# Nanobody design against ribosomal protein eS24

The target is small ribosomal subunit protein eS24 from a Candidatus Bathyarchaeota archaeon, possibly just one domain of it: MKFEVKIMDTKRNDLLRRNEVFFIVSHNGPTPSRIEIREKLANLLRIDVDRVYIVRMKTMTGARNTKGEAHIYDSPEQAKAIEPKHIIARNTPQKEEGEK

The starting nanobody, numbered sequentially along the chain, is: QVQLVESGGGLVQPGRSLRLSCAASGYDISDKLMAWYRQAPGKQRELVASILPGISPYYADSVKGRFTISRDNGKNTVYLQMNSLKPEDTAVYYCNVNLNQYWGQGTQVTVSS

This is the structural model for those sequences.
């Protein structure tokens, strides 16, 4: 699936030791998954994906654009301490086969 | 109005050093993703280094260990210290905000005998 991510702004939250990144995804097909966008952002910023969490996404009506916000923590440990568990779950790749 | 002004480029011999500066006006860069890119003739613009608060600076493999990106928020300025310069580093160097949003006009670096 081909898409491009454009960073629109970044803001620093020193209290939570994270960066808050606002982005737009341009896509020709279906909206990319949170996992795909997360990996693209980590690659774009050249950082460990375990520090990156997509916290919201909204596809704009009539356009092939999705606006989003990501939290990028100073460490994976900080992310697990601060980010709500349901957001962490939505940003975690799922295994498609059963685990015993 | 937002301006990014690069300076510090020039003609130098291989093995020498240069320090590039990027002064921003009309825009506070203190919490922004700042980057240096370069473009050699006939090539695509490439990311050289980037810096974001709370994150270790990124460097392209071709410059790692030779270049250092830094920031002085009091002067609203980003620097690129370029040591052990090679002919392959010859390019126009550009300062950038948020990887796409604002670009400077560039400063030429030429490394030649």
């Amino acid at each position: 699936m081909k898409f491009e991510v454009k960073i629109m702004d970044t803001k620093r939250n020193d209290l939570l030791r994270r960066n808050e990144v606002f982005f737009i995804v341009s896509h020709n097909g279906p909206t990319p998954s949170r996992i795909e966008i997360r990996e693209k952002l980590a690659n774009l910023l050249r950082i460990d994906v375990d520090r990156v969490y997509i916290v919201r996404m909204k596809t704009m009506t009539g356009a092939r654009n999705t606006k989003g916000e990501a939290h990028i923590y100073d460490s994976p440990e900080q992310a697990k301490a601060i980010e709500p568990k349901h957001i962490i779950a939505r940003n975690t790749p799922q295994k498609e086969e059963g685990e015993k | 109005q937002v301006q990014l002004v690069e300076s510090g480029g020039g003609l130098v011999q291989p093995g020498r050093s240069l320090r590039l500066s990027c002064a921003a006006s009309g825009y506070d860069i203190s919490d922004k993703l700042m980057a240096w890119y370069r473009q050699a003739p006939g090539k695509q613009r490439e990311l050289v280094a980037s810096i974001l608060p709370g994150i270790s600076p990124y460097y392209a493999d071709s410059v790692k260990g030779r270049f250092t990106i830094s920031r002085d928020n009091g002067k609203n300025t980003v620097y690129l210290q370029m040591n052990s310069l090679k002919p392959e580093d010859t390019a126009v160097y550009y300062c950038n905000v948020n990887l796409n949003q604002y670009w400077g006009q560039g400063t030429q670096v030429t490394v030649s005998s």

All structures and binding outcomes here come from computation, and none has been measured.

## Round 1: Q101→E

The binder's Q101, in CDR3, only grazes the target's M8. With glutamate here, the design comes out ahead in the prediction. E101 forms a salt bridge with the target's K6, so the likely gain is a negative charge placed within reach of a lysine. The replacement is carried forward.

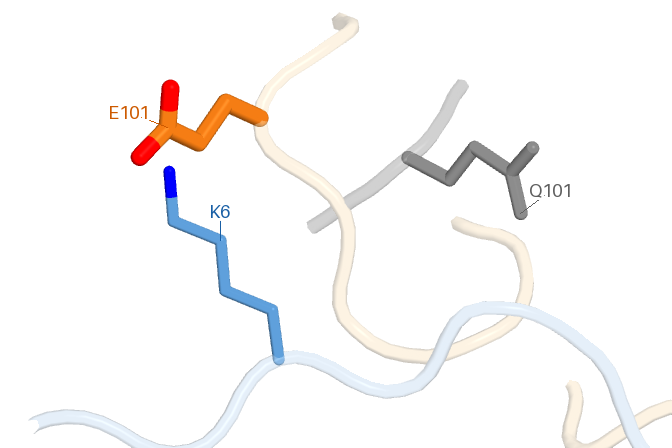
Q101→E near the target's K6, with the old binder laid onto the new pose, the old side chain gray, the new one orange and target residues blue. Throughout, dashed lines are the polar contacts of just the one model drawn; the text counts only contacts that most of the models share.

## Round 2: Y27→F

In CDR1, the binder's Y27 brushes the target's D9. The prediction puts phenylalanine about level with the best design so far. F27 has no consistent target contact, which suggests that the tyrosine hydroxyl contributes little. Y27 stays.

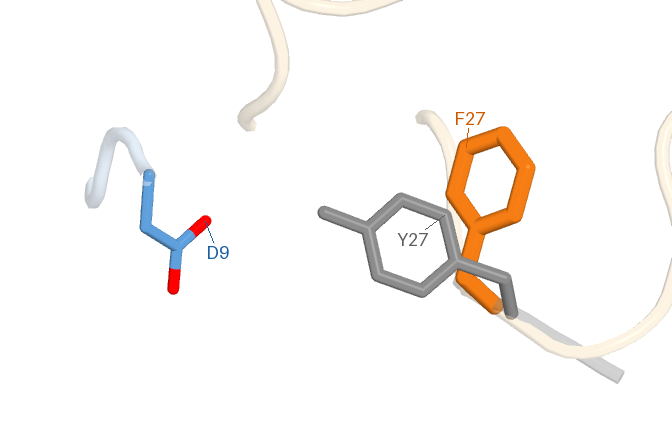
Y27→F with the target's D9.

## Round 3: Y58→R

The binder's Y58, in CDR2, lies against the target's R46 and hydrogen-bonds to it. Arginine comes out far behind in the prediction. R58 packs against the target's L44 and bonds to its backbone, but it also puts a positive charge near R46. That repulsion probably outweighs the new contacts, so tyrosine is kept.

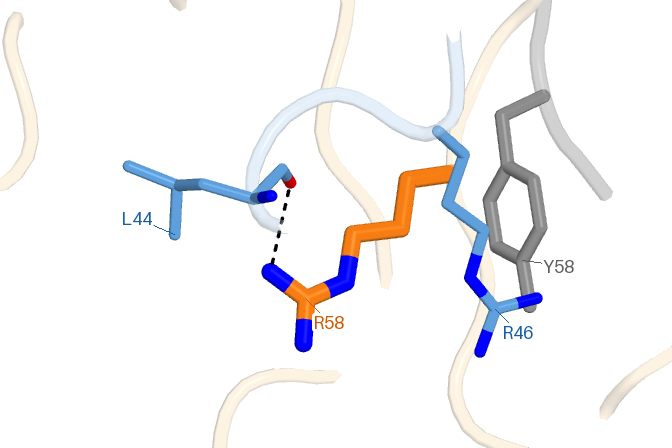
Y58→R with the target's L44 and R46.

## Round 4: D31→S

In CDR1, the binder's D31 hydrogen-bonds with the target's T10 through its own backbone, bonds to the backbone of R12, and rests against K11 and R12. The serine variant falls behind in the prediction and is dropped. It retains the T10 bond and R12 packing but loses the R12 bond and K11 contact. Aspartate's reach and charge probably suit this basic stretch better.

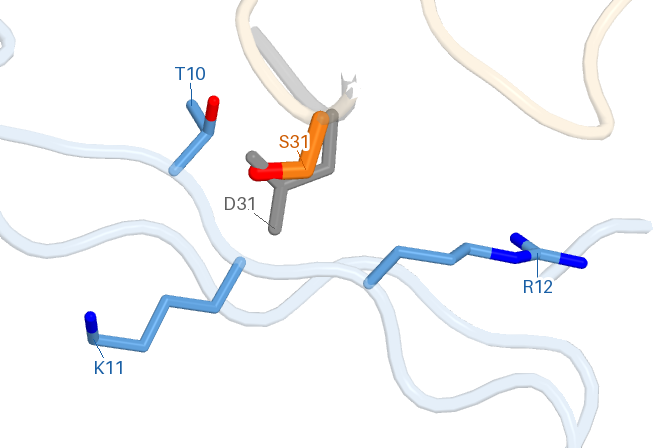
D31→S with the target's T10, K11 and R12.

## Round 5: L99→F

The binder's L99, in CDR3, sits against the target's I7 and L44. Phenylalanine comes out roughly even in the prediction. F99 keeps the L44 contact and gives up I7, so this nonpolar patch seems to accept a ring without rewarding it. Leucine remains.

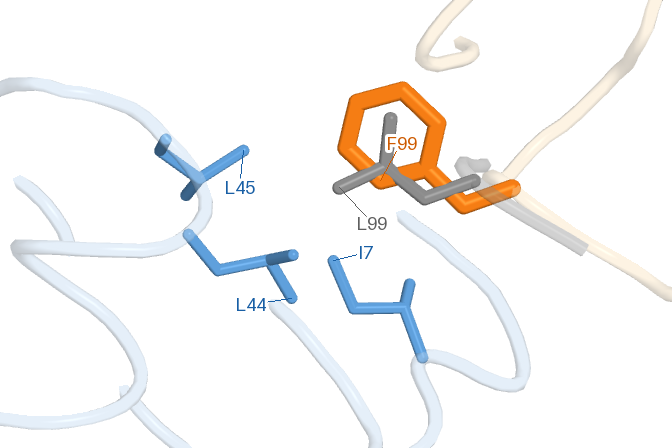
L99→F with the target's I7, L44 and L45.

## Round 6: L99→T

Threonine now replaces the same leucine beside the target's I7 and L44. In the prediction, it comes out behind the best design so far and is set aside. T99 only skims the target's K6 and I7. It is probably too short and polar to cover the patch.

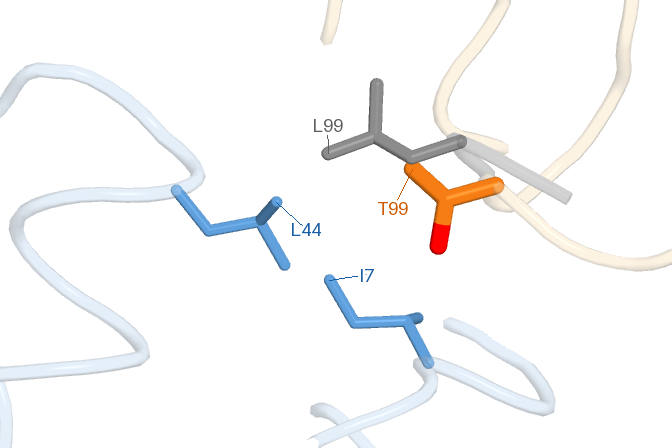
L99→T with the target's I7 and L44.

## Round 7: L52→E

In CDR2, the binder's L52 rests against the target's N19. Glutamate leaves the design far behind in the prediction, with no reliable bound arrangement, and is rejected. There are no new contacts to interpret, though burying a charge where leucine sat could be costly.

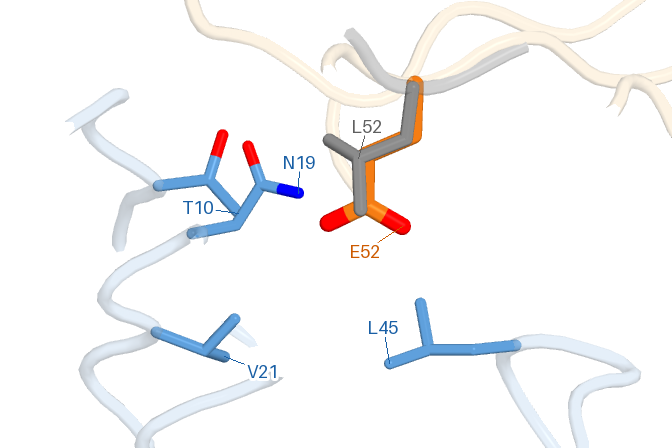
L52→E laid onto the earlier design's pose, with the target's T10, N19, V21 and L45.

## Round 8: N98→I

The binder's N98, in CDR3, packs against the target's I7. The isoleucine variant comes out far behind in the prediction. I98 still meets I7, but the binder's neighboring L99 loses the target's L44, and the binder's P53 loses a bond to the target's R12. Branching so close to the backbone may distort the loop. N98 stays.

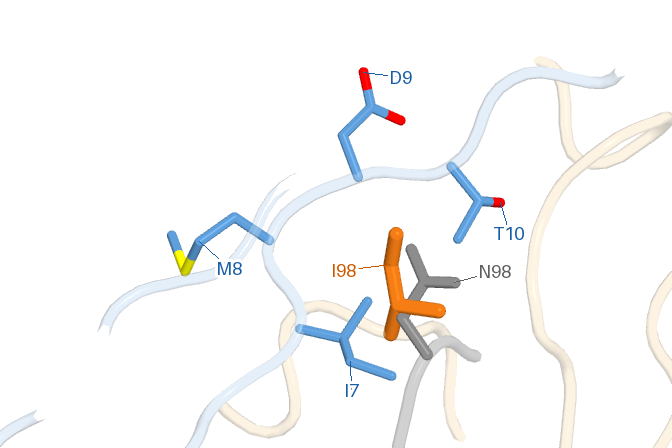
N98→I with the target's I7, M8, D9 and T10.

## Round 9: P53→D

The binder's P53, in CDR2, lies against the target's R12, and its backbone hydrogen-bonds to both R12 and N19. Aspartate lands far behind in the prediction and is discarded. D53 keeps only the N19 bond and forms no salt bridge with the arginine. Proline likely supplies both a packing surface and the right backbone shape.

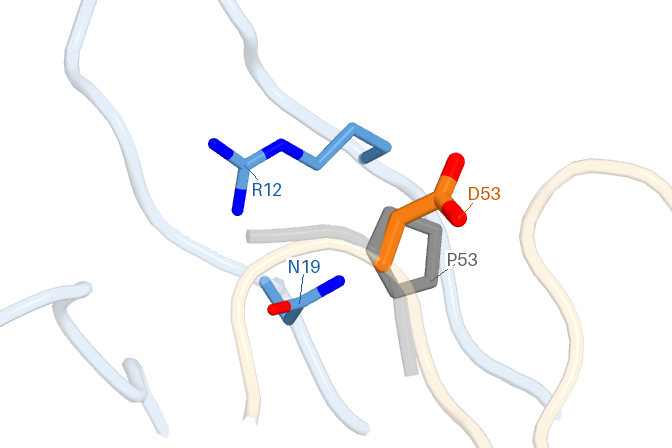
P53→D with the target's R12 and N19.

## Round 10: G54→S

Next along CDR2, the binder's G54 lightly touches the target's R12, R51 and D74. With serine, the design comes out far behind in the prediction. S54 gains a hydrogen bond to R12, while the binder's P53 loses its own bond to that residue. The turn may need a backbone conformation that glycine adopts more easily, so G54 is retained.

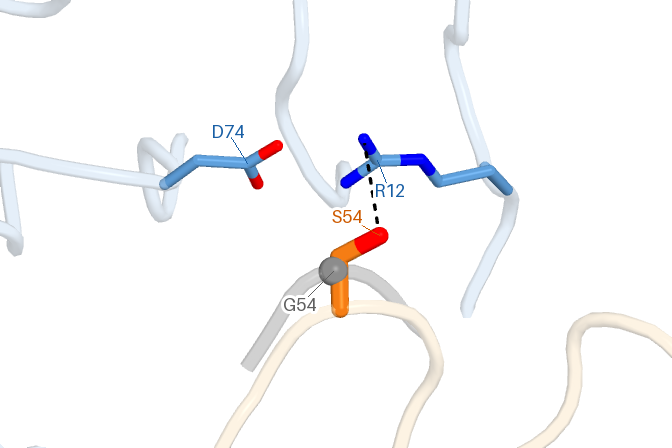
G54→S with the target's R12 and D74.

## Round 11: L99→R

Arginine takes the place of the binder leucine that contacts the target's I7 and L44. The prediction places it far behind the best design so far, and it is dropped. R99 finds no lasting partner on the target. Length alone is apparently no help when a charged side chain faces a nonpolar patch.

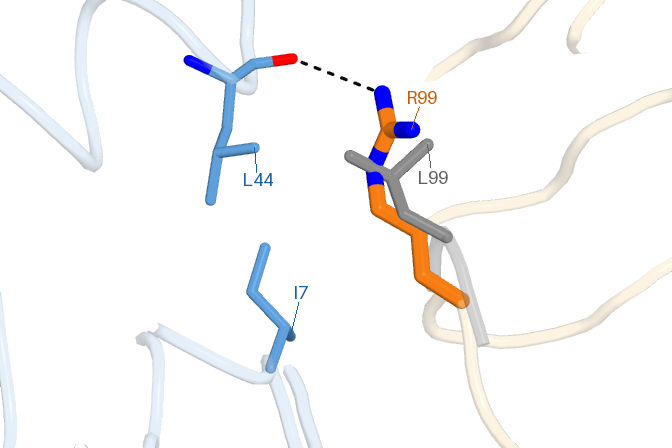
L99→R with the target's I7 and L44.

## Round 12: L52→H

Histidine replaces the binder's L52 against the target's N19. This variant comes out far behind in the prediction and is rejected. As with glutamate, no dependable complex emerges. Since a mostly neutral ring also fares badly, the site probably needs leucine's shape or nonpolar character, beyond a simple absence of charge.

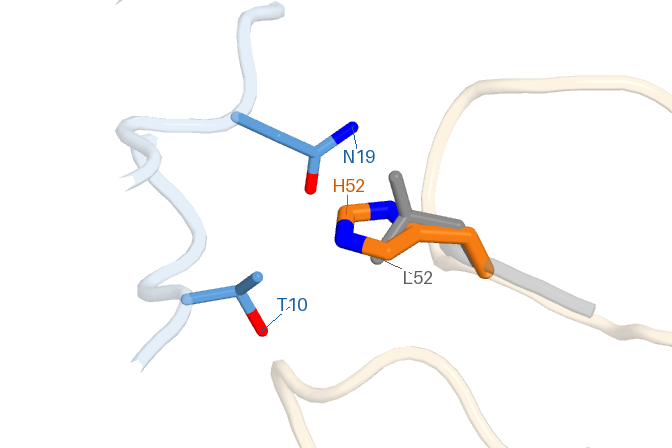
L52→H laid onto the earlier design's pose, with the target's T10 and N19.

## Round 13: K32→N

The binder's K32, in CDR1, forms a salt bridge with the target's D9 and a hydrogen bond to the backbone of T10. Asparagine falls far behind in the prediction. N32 preserves the T10 bond, but the salt bridge disappears, as does the backbone bond from the binder's D31 to T10. The charge pair likely anchors this loop, and lysine stays.

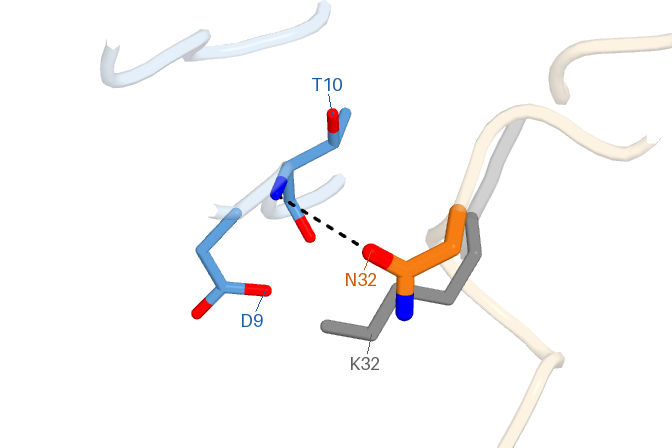
K32→N with the target's D9 and T10.

## Round 14: L99→A

Here the binder's L99, which spans the target's I7 and L44, becomes alanine. The result comes out far behind in the prediction and is not kept. A99 makes only glancing contact with the target's K6 and I7. Taken together, the variants suggest that this position needs both bulk and hydrophobicity, which leucine and phenylalanine provide.

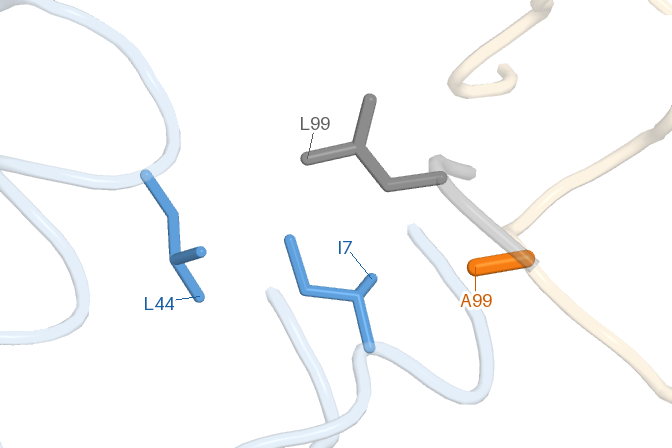
L99→A with the target's I7 and L44.

## Round 15: Y27→L

Leucine replaces the binder's Y27, which just reaches the target's D9. It comes out neither ahead nor behind in the prediction. L27 makes no persistent target contact, so the aromatic ring appears dispensable. The best design so far is unchanged.

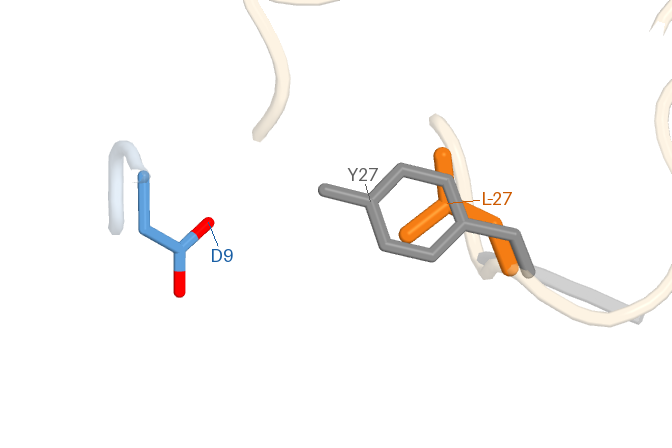
Y27→L with the target's D9.

## Round 16: Y27→S

The same binder tyrosine, at the edge of the target's D9, now becomes serine. This design comes out ahead in the prediction and is carried forward with E101. S27 has no regular contact with the target either, so the contacts do not explain the gain. A small polar residue may simply suit the CDR1 loop better than a bulky one.

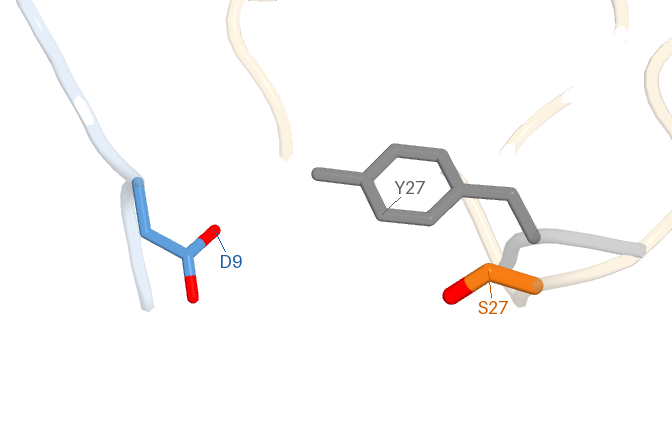
Y27→S with the target's D9.

## Round 17: N98→L

Leucine replaces the binder's N98 beside the target's I7. In the prediction, it comes out ahead of the best design so far, and it is kept. L98 packs along the target's I7, D9 and T10. Isoleucine is similarly hydrophobic and fares much worse, albeit in a design that still has Y27, so shape probably decides. Leucine branches farther from the backbone, which may let it lie along the strand.

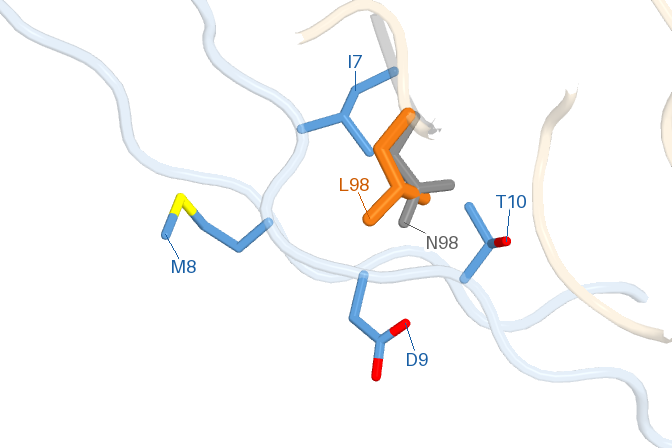
N98→L with the target's I7, M8, D9 and T10.

## Round 18: L33→P

In CDR1, the binder's L33 makes a backbone hydrogen bond to the target's T10 and packs against L45. Proline comes out far behind in the prediction, gives no trustworthy pose and is discarded. It lacks a backbone NH and restricts the chain's geometry, either of which could disrupt the pairing with T10.

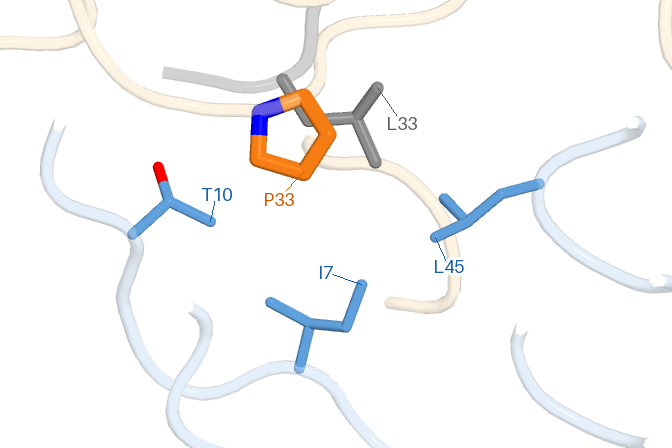
L33→P with the target's I7, T10 and L45.

## The resulting design

The overall best carries Y27→S + N98→L + Q101→E. It comes out far ahead of the starting nanobody in the prediction, with a confidently modelled interface.

Its sequence is: QVQLVESGGGLVQPGRSLRLSCAASGSDISDKLMAWYRQAPGKQRELVASILPGISPYYADSVKGRFTISRDNGKNTVYLQMNSLKPEDTAVYYCNVLLNEYWGQGTQVTVSS

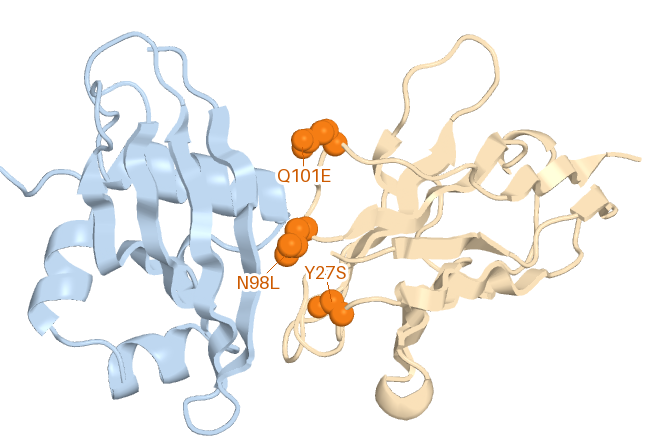
The whole final complex, with the target pale blue, the binder pale orange and side chains that differ from the start as orange spheres.

## What this target wants from a binder

The predictions favor a binder that follows the target's strand from K6 to R12 with matching charges and backbone hydrogen bonds. That means E101 opposite the target's K6, K32 opposite D9, and D31 beside K11 and R12. The backbones of the binder's D31 and L33 should remain free to bond with the target's T10.

Nonpolar contacts are favored too, provided the shape fits. Leucine at binder position 98 covers the target's I7, D9 and T10, while leucine or phenylalanine at 99 reaches L44. In CDR2, the models prefer L52 against the target's T10 and N19, the P53 and G54 turn beside R12, and Y58 against R46. Serine is preferred at binder position 27, for reasons the contacts leave open.

The predictions argue against a positive charge near the target's R46. On the binder, they also disfavor small or charged residues at 99, isoleucine at 98, glutamate or histidine at 52, proline at 33, and trading away the charges at 31 and 32.